# Reshaping a nanobody against an AraC family regulator

The target was an AraC family transcriptional regulator from a Bacteroidales bacterium.

Target sequence: MTKLYSKVLGLMEEKRPWLDGDFCVGQLAKRLFCSRSVLSKTINICSGHNFRWLVNYYRIIYAAALMKKDPYMKIEEVAKLSGFNTLPTFNSAFKLMMKERPSEYMARVREATLPRRLPSMSRGLRP

Starting nanobody, numbered sequentially rather than by an antibody scheme: QVQLQESGGGLVQAGGSLRLSCAASGNIFFLFILGWYRQAPGKEREFVAAITSRGVARYADSVKGRFTISRDNAKNTVYLQMNSLKPEDTAVYYCASPLRDYWGQGTQVTVSS

Backbone model:
């Protein structure tokens, strides 16, 4: 059981199949040459979460990294690039895991990436 | 945001042991899985080990049986116990998130013959 779960995590990190919006437990089971039942049980026991949670975990940490790299990307585009088929599903998963809305996170990242974050704002100062 | 800080590297003779630490802070969901990677001079970074917040570990084949990854969730700290060290283990060791989007500064491990 632990060996199969280790293969799950390795595949998730290396192949990033969760970027595909249609990625499902059946596809993962086929790649790992195991039954869907064994795979689902393994993920639940080893992670304490179901397959959907584990997929969304990877998708959300990826989305946060996209926002950090390009803090002016549209949230809809971040969701699509992260493997979410709909914005509401992305918003729900993001808030569940990050404890804030995507727009709130993005605003904080934008403020943190301003060049030469000066304590006082001087007009005309350019980085 | 996530910050990762490694410590515990140094110079050790072949056959010796070292214990690396990774102090982590930030959004706890990013910290569900943390891992160790290493980079020898002139080589690409390679996976060493990873552990989930529930204590499930995985290892590269090259270190199985010699290295043990562990974690203290109360301290948000991940450890890598390295035993039976070989000169080929010489590298900078990095603590990282599973997508390698967050890295520490690295700690040098040098194993002399």
């Amino acid at each position: 059981m632990t060996k199969l779960y280790s293969k799950v995590l390795g595949l998730m990190e290396e192949k990033r199949p969760w970027l595909d919006g249609d990625f499902c437990v059946g596809q993962l089971a086929k790649r790992l040459f195991c039954s869907r039942s064994v795979l689902s049980k393994t993920i639940n026991i080893c992670s304490g979460h179901n397959f959907r949670w584990l997929v969304n975990y990877y998708r959300i940490i990826y989305a946060a990294a996209l926002m950090k790299k390009d803090p002016y990307m549209k949230i809809e585009e971040v969701a699509k690039l992260s493997g979410f088929n709909t914005l509401p599903t992305f918003n729900s998963a993001f808030k569940l895991m990050m404890k804030e809305r995507p727009s709130e996170y993005m605003a904080r990242v934008r403020e943190a990436t301003l060049p030469r974050r000066l304590p006082s704002m001087s007009r005309g100062l350019r980085p | 945001q996530v910050q990762l800080q490694e410590s515990g590297g140094g110079l050790v003779q072949a056959g010796g042991s070292l214990r690396l630490s990774c102090a982590a802070s930030g959004n706890i969901f990013f910290l569900f899985i943390l891992g160790w990677y290493r980079q020898a001079p002139g080589k690409e970074r390679e996976f060493v080990a990873a552990i989930t917040s529930r204590g499930v570990a995985r290892y590269a084949d090259s270190v199985k049986g010699r290295f043990t990854i562990s974690r203290d969730n109360a301290k948000n700290t991940v450890y890598l116990q390295m035993n039976s060290l070989k000169p080929e283990d010489t590298a900078v060791y990095y603590c990282a998130s599973p997508l390698r989007d967050y890295w520490g500064q690295g700690t040098q491990v040098t194993v002399s013959s």

All structures and binding outcomes described here are computational predictions, not laboratory measurements.

## The edges of CDR2 and CDR3

The first variant carried S53N in the binder's CDR2, where the serine had no steady contact with the target. Predicted binding was essentially unchanged relative to the reference, meaning the best design so far, here the starting nanobody. The asparagine found no steady partner either, which probably explains the result, although binder I33 lost its backbone hydrogen bond to target Y57 and binder R54 lost contact with target G48. The serine stayed.

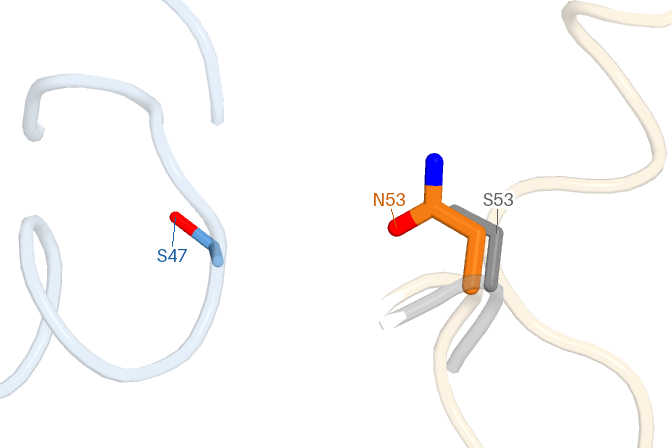
Binder change S53N near target S47, with the old side chain in gray, the new one in orange and the target in blue. These views use one predicted model apiece and draw its polar contacts as dashes; only those that persist from model to model count as bonds in the text.

In CDR3, D101A replaced an aspartate that rested against target A65. Given this change, the variant was expected to surpass the reference in binding the target. The alanine only grazed target I61, but binder L99 gained a backbone hydrogen bond to target E13, and binder R100 no longer sat near the like charge of target R16. Binder R58 lost its salt bridge to target E13. Removing a carboxylate from beside a nonpolar patch may have let the loop settle more comfortably. The D101A design became the reference.

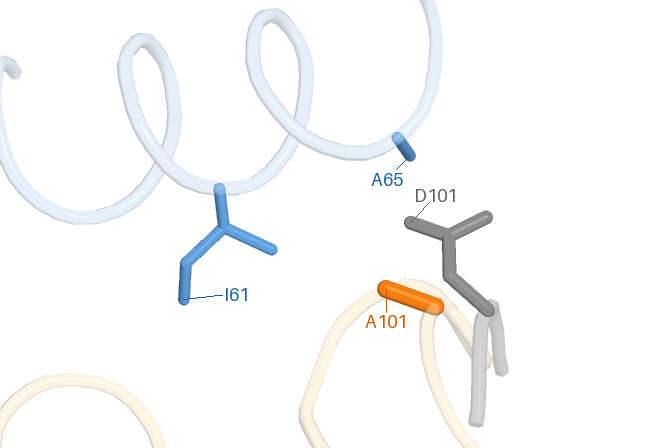
Binder change D101A with target I61 and A65.

## CDR1 and CDR2 against the target helices

F30T/V56N changed two loops at once. In CDR1, F30 had lain against target I61 and M98, and in CDR2, V56 had met target Y5 and C46. Following these changes, the target was predicted to be bound far worse than by the reference. No reliable model of the complex emerged. Both changes put polar groups where nonpolar side chains had covered the target, a plausible cost, but their effects could not be separated. Neither was kept.

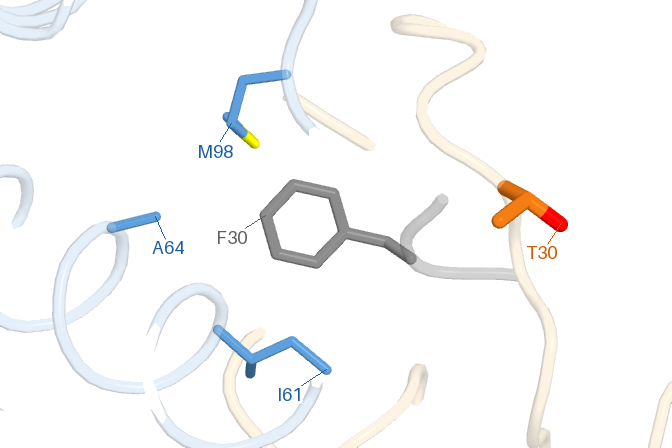
Binder change F30T, overlaid on the reference pose, with target I61, A64 and M98.

I33A/R58S shortened two side chains. I33 in CDR1 had touched target L9 and Y57, with a backbone hydrogen bond to the latter, while R58 in CDR2 had lain along target S6 and L9. This variant was modelled as a much weaker binder than the reference and was dropped. Its position on the target was uncertain. Alanine and serine probably lacked the reach to cover target L9, though either change could have caused most of the loss.

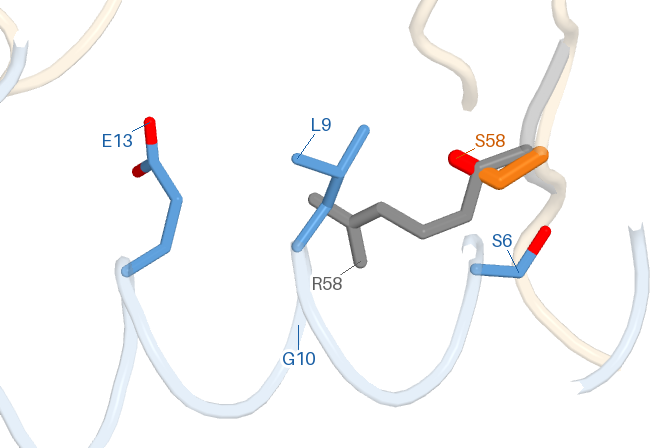
Binder change R58S, placed on the reference pose, with target S6, L9, G10 and E13.

S53N was then tried alongside the retained D101A, with the CDR2 serine still lacking a steady partner. Computed binding strength seemed about level with the reference. The asparagine again made no lasting contact, while binder R58 regained its salt bridge to target E13 and binder V56 lost touch with target C46. These shifts may have offset each other, and the reference stood.

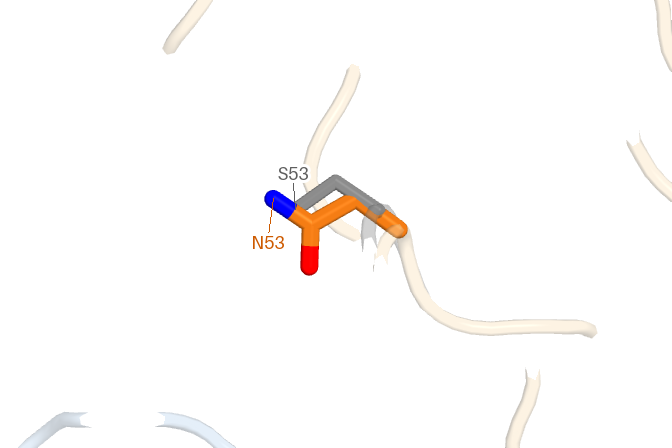
Binder change S53N, with no target residue near enough to be drawn.

T52E altered the neighboring CDR2 threonine, which only brushed target Y5, L9 and C46. The thing to know about this change is that it was predicted to weaken the interaction severely. It yielded no dependable pose and was discarded. A lightly touching residue can still sit in a confined space, and glutamate would have brought both extra length and a charge into largely nonpolar surroundings.

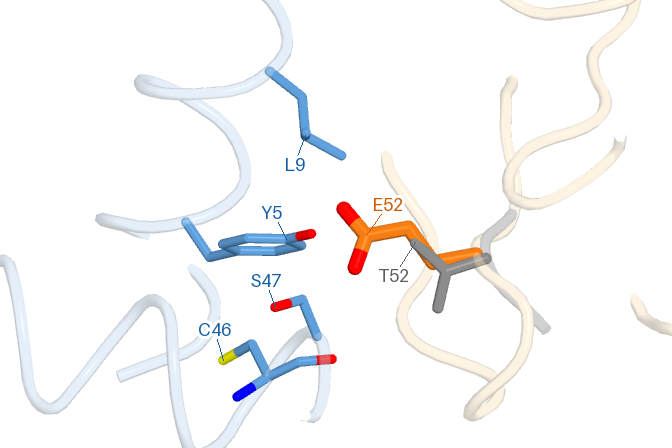
Binder change T52E, overlaid on the reference pose, with target Y5, L9, C46 and S47.

F30L/F32P replaced two CDR1 rings, the first against target I61 and M98 and the second among target S47, H49, W53 and Y57. Predicted binding was greatly weakened relative to the reference, and the variant could not be placed with confidence. Leucine keeps nonpolar character but lacks a flat face, while proline also restricts the backbone. Lost packing or a distorted loop could have been responsible, and both changes were set aside.

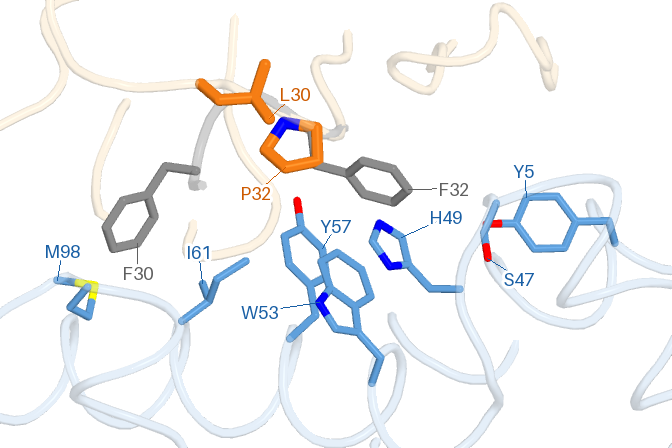
Binder changes F30L/F32P on the reference pose, with target residues including H49, W53, Y57, I61 and M98.

T52D put aspartate in place of the CDR2 threonine that skimmed target Y5, L9 and C46. The variant was expected to fall far short of the reference in binding, so it was not kept. It too lacked a trustworthy pose. Aspartate is shorter than glutamate, so their shared result suggested that length alone was not the problem. Stripping water from a carboxylate is costly when no positive partner compensates.

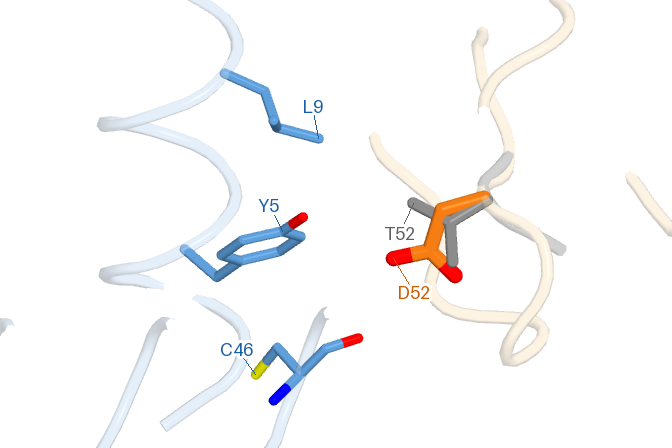
Binder change T52D, superposed on the reference pose, with target Y5, L9 and C46.

R58N changed only the CDR2 arginine lying along target S6 and L9. Following this change, the target was predicted to be bound much less well than by the reference. The asparagine still met target S6 but no longer reached L9, and binder V56 lost its contact with target Y5. Arginine has a long hydrocarbon stem beneath its charged tip, and that stem may have supplied useful packing. The arginine was retained.

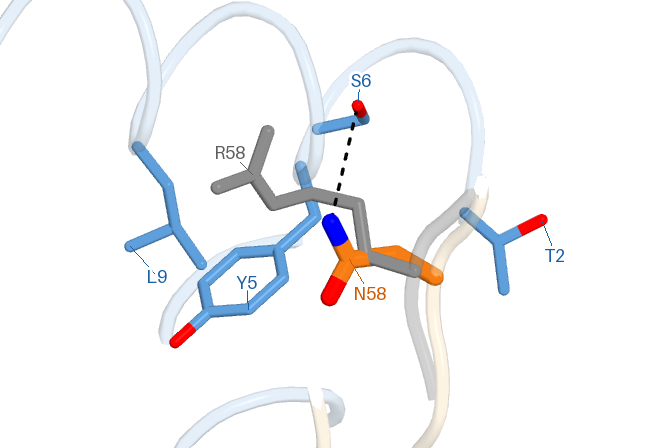
Binder change R58N, with the old binder laid onto the new pose, beside target T2, Y5, S6 and L9.

F32V removed the CDR1 ring nestled among target S47, H49, W53 and Y57. This variant was computed to be a far weaker binder than the reference and was rejected. No convincing bound arrangement was found. Since valine is also nonpolar, the site probably depended on the size and flat shape of phenylalanine, which suit a cluster of aromatic neighbors.

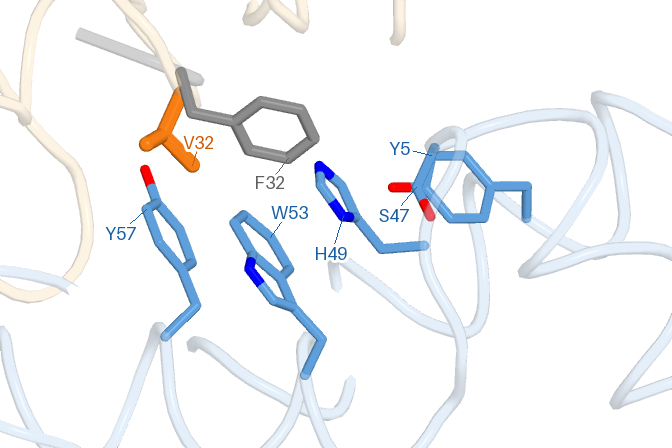
Binder change F32V on the reference pose, with target Y5, S47, H49, W53 and Y57.

## The patches around target I61 and L9

F30W/R58Y placed a larger ring at the CDR1 contact with target I61 and M98, and a tyrosine at the CDR2 contact with target S6 and L9. Predicted binding strength was far lower than for the reference. The tryptophan met target I61 and A64 but not M98, the tyrosine kept target S6 and L9, and binder P98 lost contact with target Y58. These modest shifts did not explain so large a drop or show which change caused it. The pair was dropped.

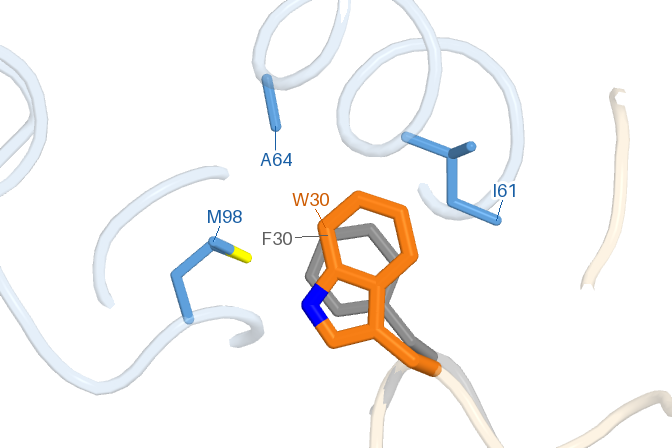
Binder change F30W with target I61, A64 and M98.

F30A/L99P altered two residues that shared target I61. F30 in CDR1 also touched target M98, while L99 in CDR3 fitted against target E13, W18, Y58 and Y62 and made a backbone hydrogen bond to E13. The main point about this pair is that it sharply weakened the modelled interaction. It gave no reliable pose and was not carried forward. Alanine removes the ring, and proline cannot donate a backbone hydrogen bond, so either change could have undermined the interface.

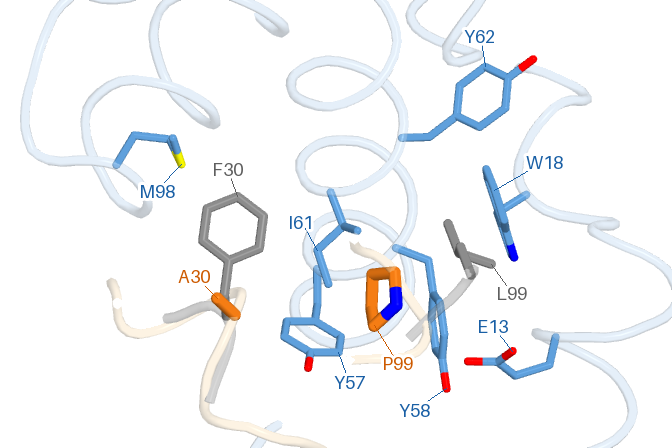
Binder changes F30A/L99P on the reference pose, with target residues including E13, W18, Y58, I61, Y62 and M98.

F30H/R58K kept a ring at the CDR1 position facing target I61 and M98, and a positive charge at the CDR2 position facing target S6 and L9. The binding prediction was much weakened relative to the reference, which stayed in place. Histidine only grazed target Y57, I61 and M98, and lysine held target S6 but not L9. A smaller, more polar ring and the loss of arginine's broad tip may both have reduced packing.

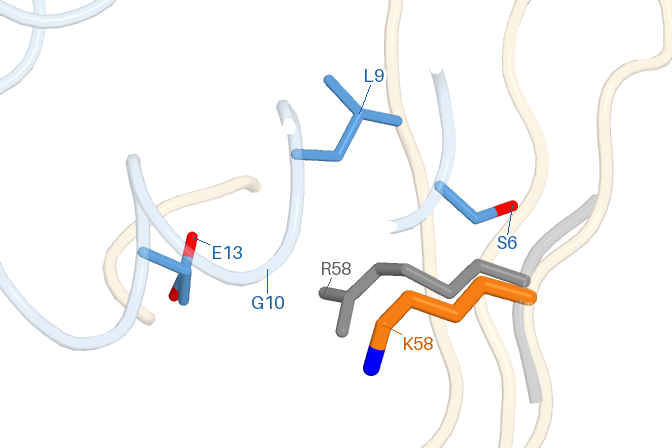
Binder change R58K with target S6, L9, G10 and E13.

T52A trimmed the CDR2 threonine that lightly touched target Y5, L9 and C46. With this change, the variant was expected to bind better than the reference. Alanine itself only brushed target Y5 and L9, but its neighbors gained contacts. Binder R54 formed a hydrogen bond to the backbone of target I45 and leaned on target C46, while binder V56 reached target S6. A small, uncharged side chain probably let CDR2 sit closer, which would also fit the results for both acids. The T52A/D101A design became the reference.

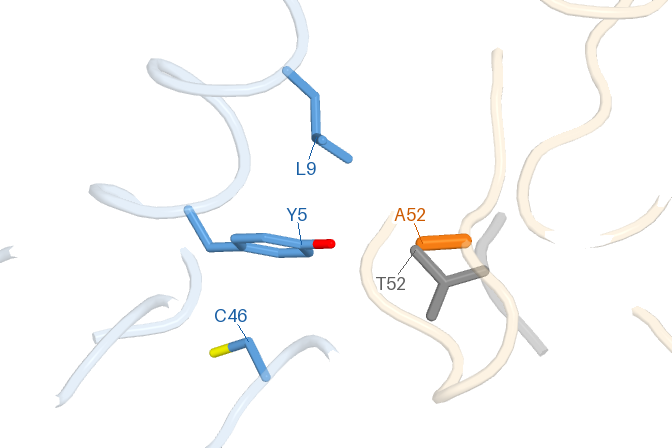
Binder change T52A with target Y5, L9 and C46.

F29H changed a CDR1 phenylalanine that, in this reference, lay across target Y57, I60, I61, M97 and M98. The target was predicted to be bound worse by the variant than by the reference. Histidine made only glancing contacts with target W53, Y57, M97 and K99. Its polar ring was probably a poorer match for a surface rich in isoleucine and methionine, and the phenylalanine stayed.

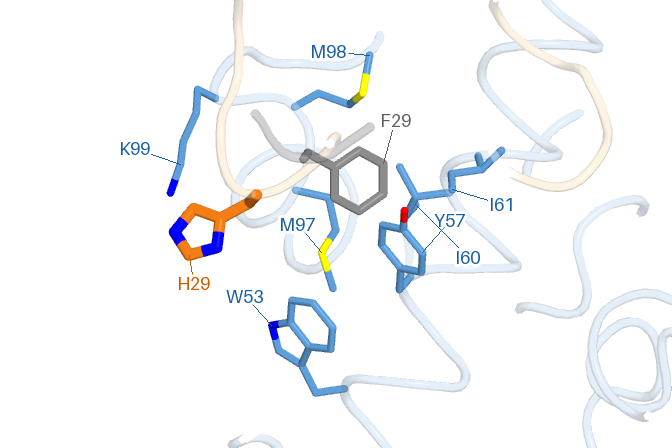
Binder change F29H with target W53, Y57, I60, I61, M97, M98 and K99.

A101E put an acid back into CDR3, where the alanine lightly touched target I61 and A65. The variant was modelled as a weaker binder than the reference and was not kept. Glutamate rested on target A65, as aspartate once had. Binder R58 lost a salt bridge to target E14, and binder V56 and P98 parted from target S6 and Y58, respectively. Both acids had now fared worse than alanine here, suggesting that their charge or bulk disturbed the wider fit.

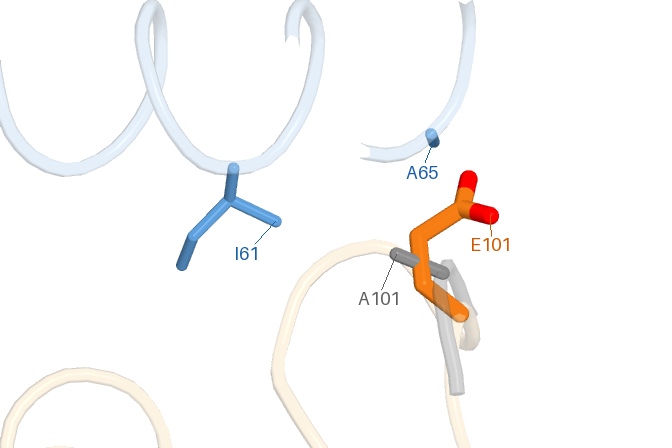
Binder change A101E with target I61 and A65.

F30W was next tried alone at the CDR1 contact with target I61 and M98. Computed binding strength seemed roughly level with the reference, so the phenylalanine remained. Tryptophan kept those contacts and added target A64, and binder N27 gained a hydrogen bond to the backbone of target M97. The site apparently tolerated a larger ring without rewarding it. This pointed toward R58Y as the liability in F30W/R58Y, although that pair had been tested without T52A.

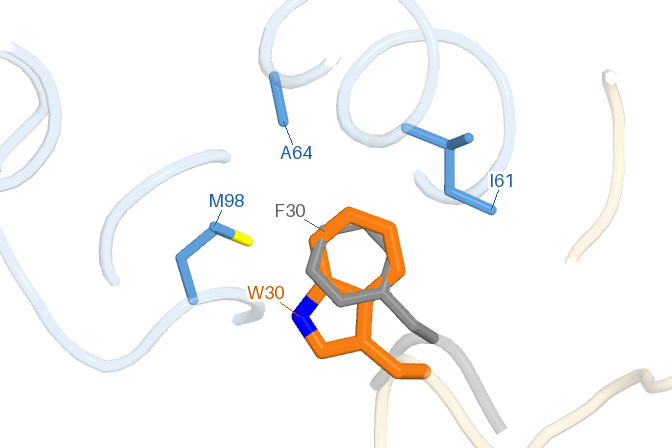
Binder change F30W beside target I61, A64 and M98.

## CDR2 and CDR3 near the target tyrosines

V56H replaced the CDR2 valine that sat among target T2, Y5, S6 and C46. What matters about this change is that it weakened the predicted interaction. Histidine kept target T2, Y5 and C46 but not S6, and binder R54 lost contact with target C46. The bulkier, more polar ring may have spoiled the close seating of the loop. The valine was retained.

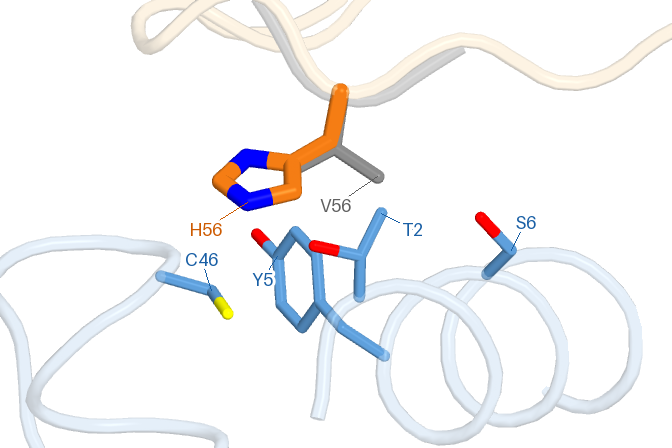
Binder change V56H with target T2, Y5, S6 and C46.

S53N/P98A changed the CDR2 serine, which had no steady contact, and a CDR3 proline that pressed against target Y57, Y58 and I61. Predicted binding was improved relative to the reference, and both changes were kept. The asparagine now made a hydrogen bond to the backbone of target S47, the alanine touched only target Y57, and binder R100 gained a salt bridge to target E13. Binder I33 lost contact with target L9, and binder Y102 lost a hydrogen bond to target Y105.

Removing the proline may have freed CDR3 to adjust, allowing the new polar contacts. However, P98A was never tried alone, and S53N had been neutral only in earlier backgrounds, so the gain could be assigned only to the pair.

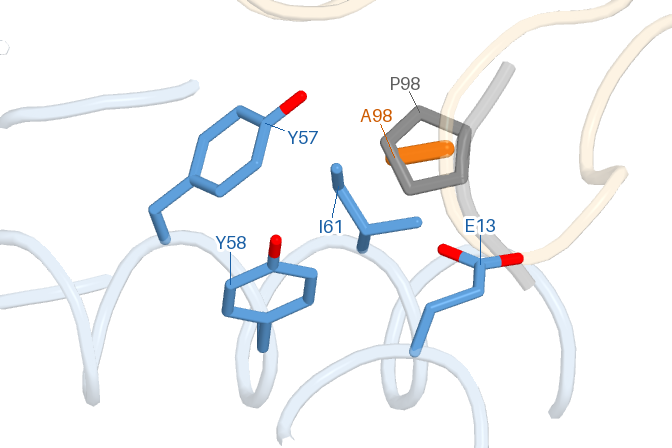
Binder change P98A with target E13, Y57, Y58 and I61.

## The interface as a whole

The best design overall carried T52A/S53N/P98A/D101A. It was predicted to bind far better than the starting nanobody, and its interface was modelled with confidence.

Final sequence: QVQLQESGGGLVQAGGSLRLSCAASGNIFFLFILGWYRQAPGKEREFVAAIANRGVARYADSVKGRFTISRDNAKNTVYLQMNSLKPEDTAVYYCASALRAYWGQGTQVTVSS

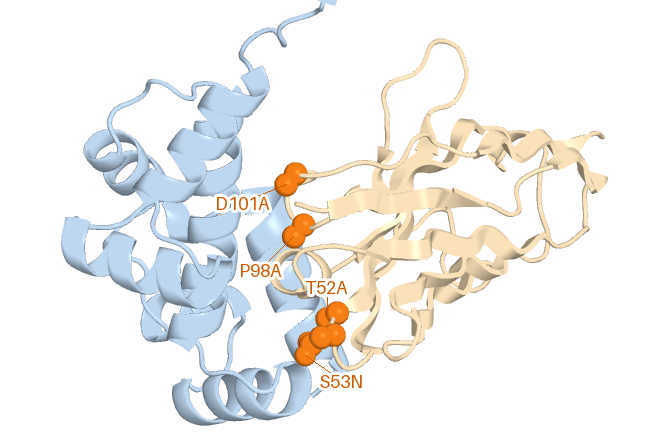
The whole final complex, with the target in pale blue, the binder in pale orange and the side chains changed from the start as orange spheres.

Against this target, the predictions favor large nonpolar rings in CDR1. Binder F29 and F30 covered the patch around target I61 and M98, while binder F32 sat beside target H49, W53 and Y57. Tryptophan was tolerated at binder position 30. In CDR2, they favor a compact valine at 56 against target Y5 and C46, and arginine at 58, which lay along target L9 and paired with target E14.

Binder I33 and L99 combined packing with backbone hydrogen bonds to target Y57 and E13, respectively, though neither was changed alone. Polar side chains completed the modelled interface, with binder N53 and R54 bonding to the target backbone at S47 and I45, and binder R100 pairing with target E13 despite lying near target R16. Small, uncharged alanine is favored at binder positions 52 and 101, and at 98 when accompanied by N53.

The predictions argue against acids at binder positions 52 and 101, histidine at 29 or 56, valine in place of the ring at 32, and asparagine at 58. Every other replacement of binder R58, and every smaller residue at binder position 30, also came with much weaker predicted binding, but only in paired changes that left the cause uncertain.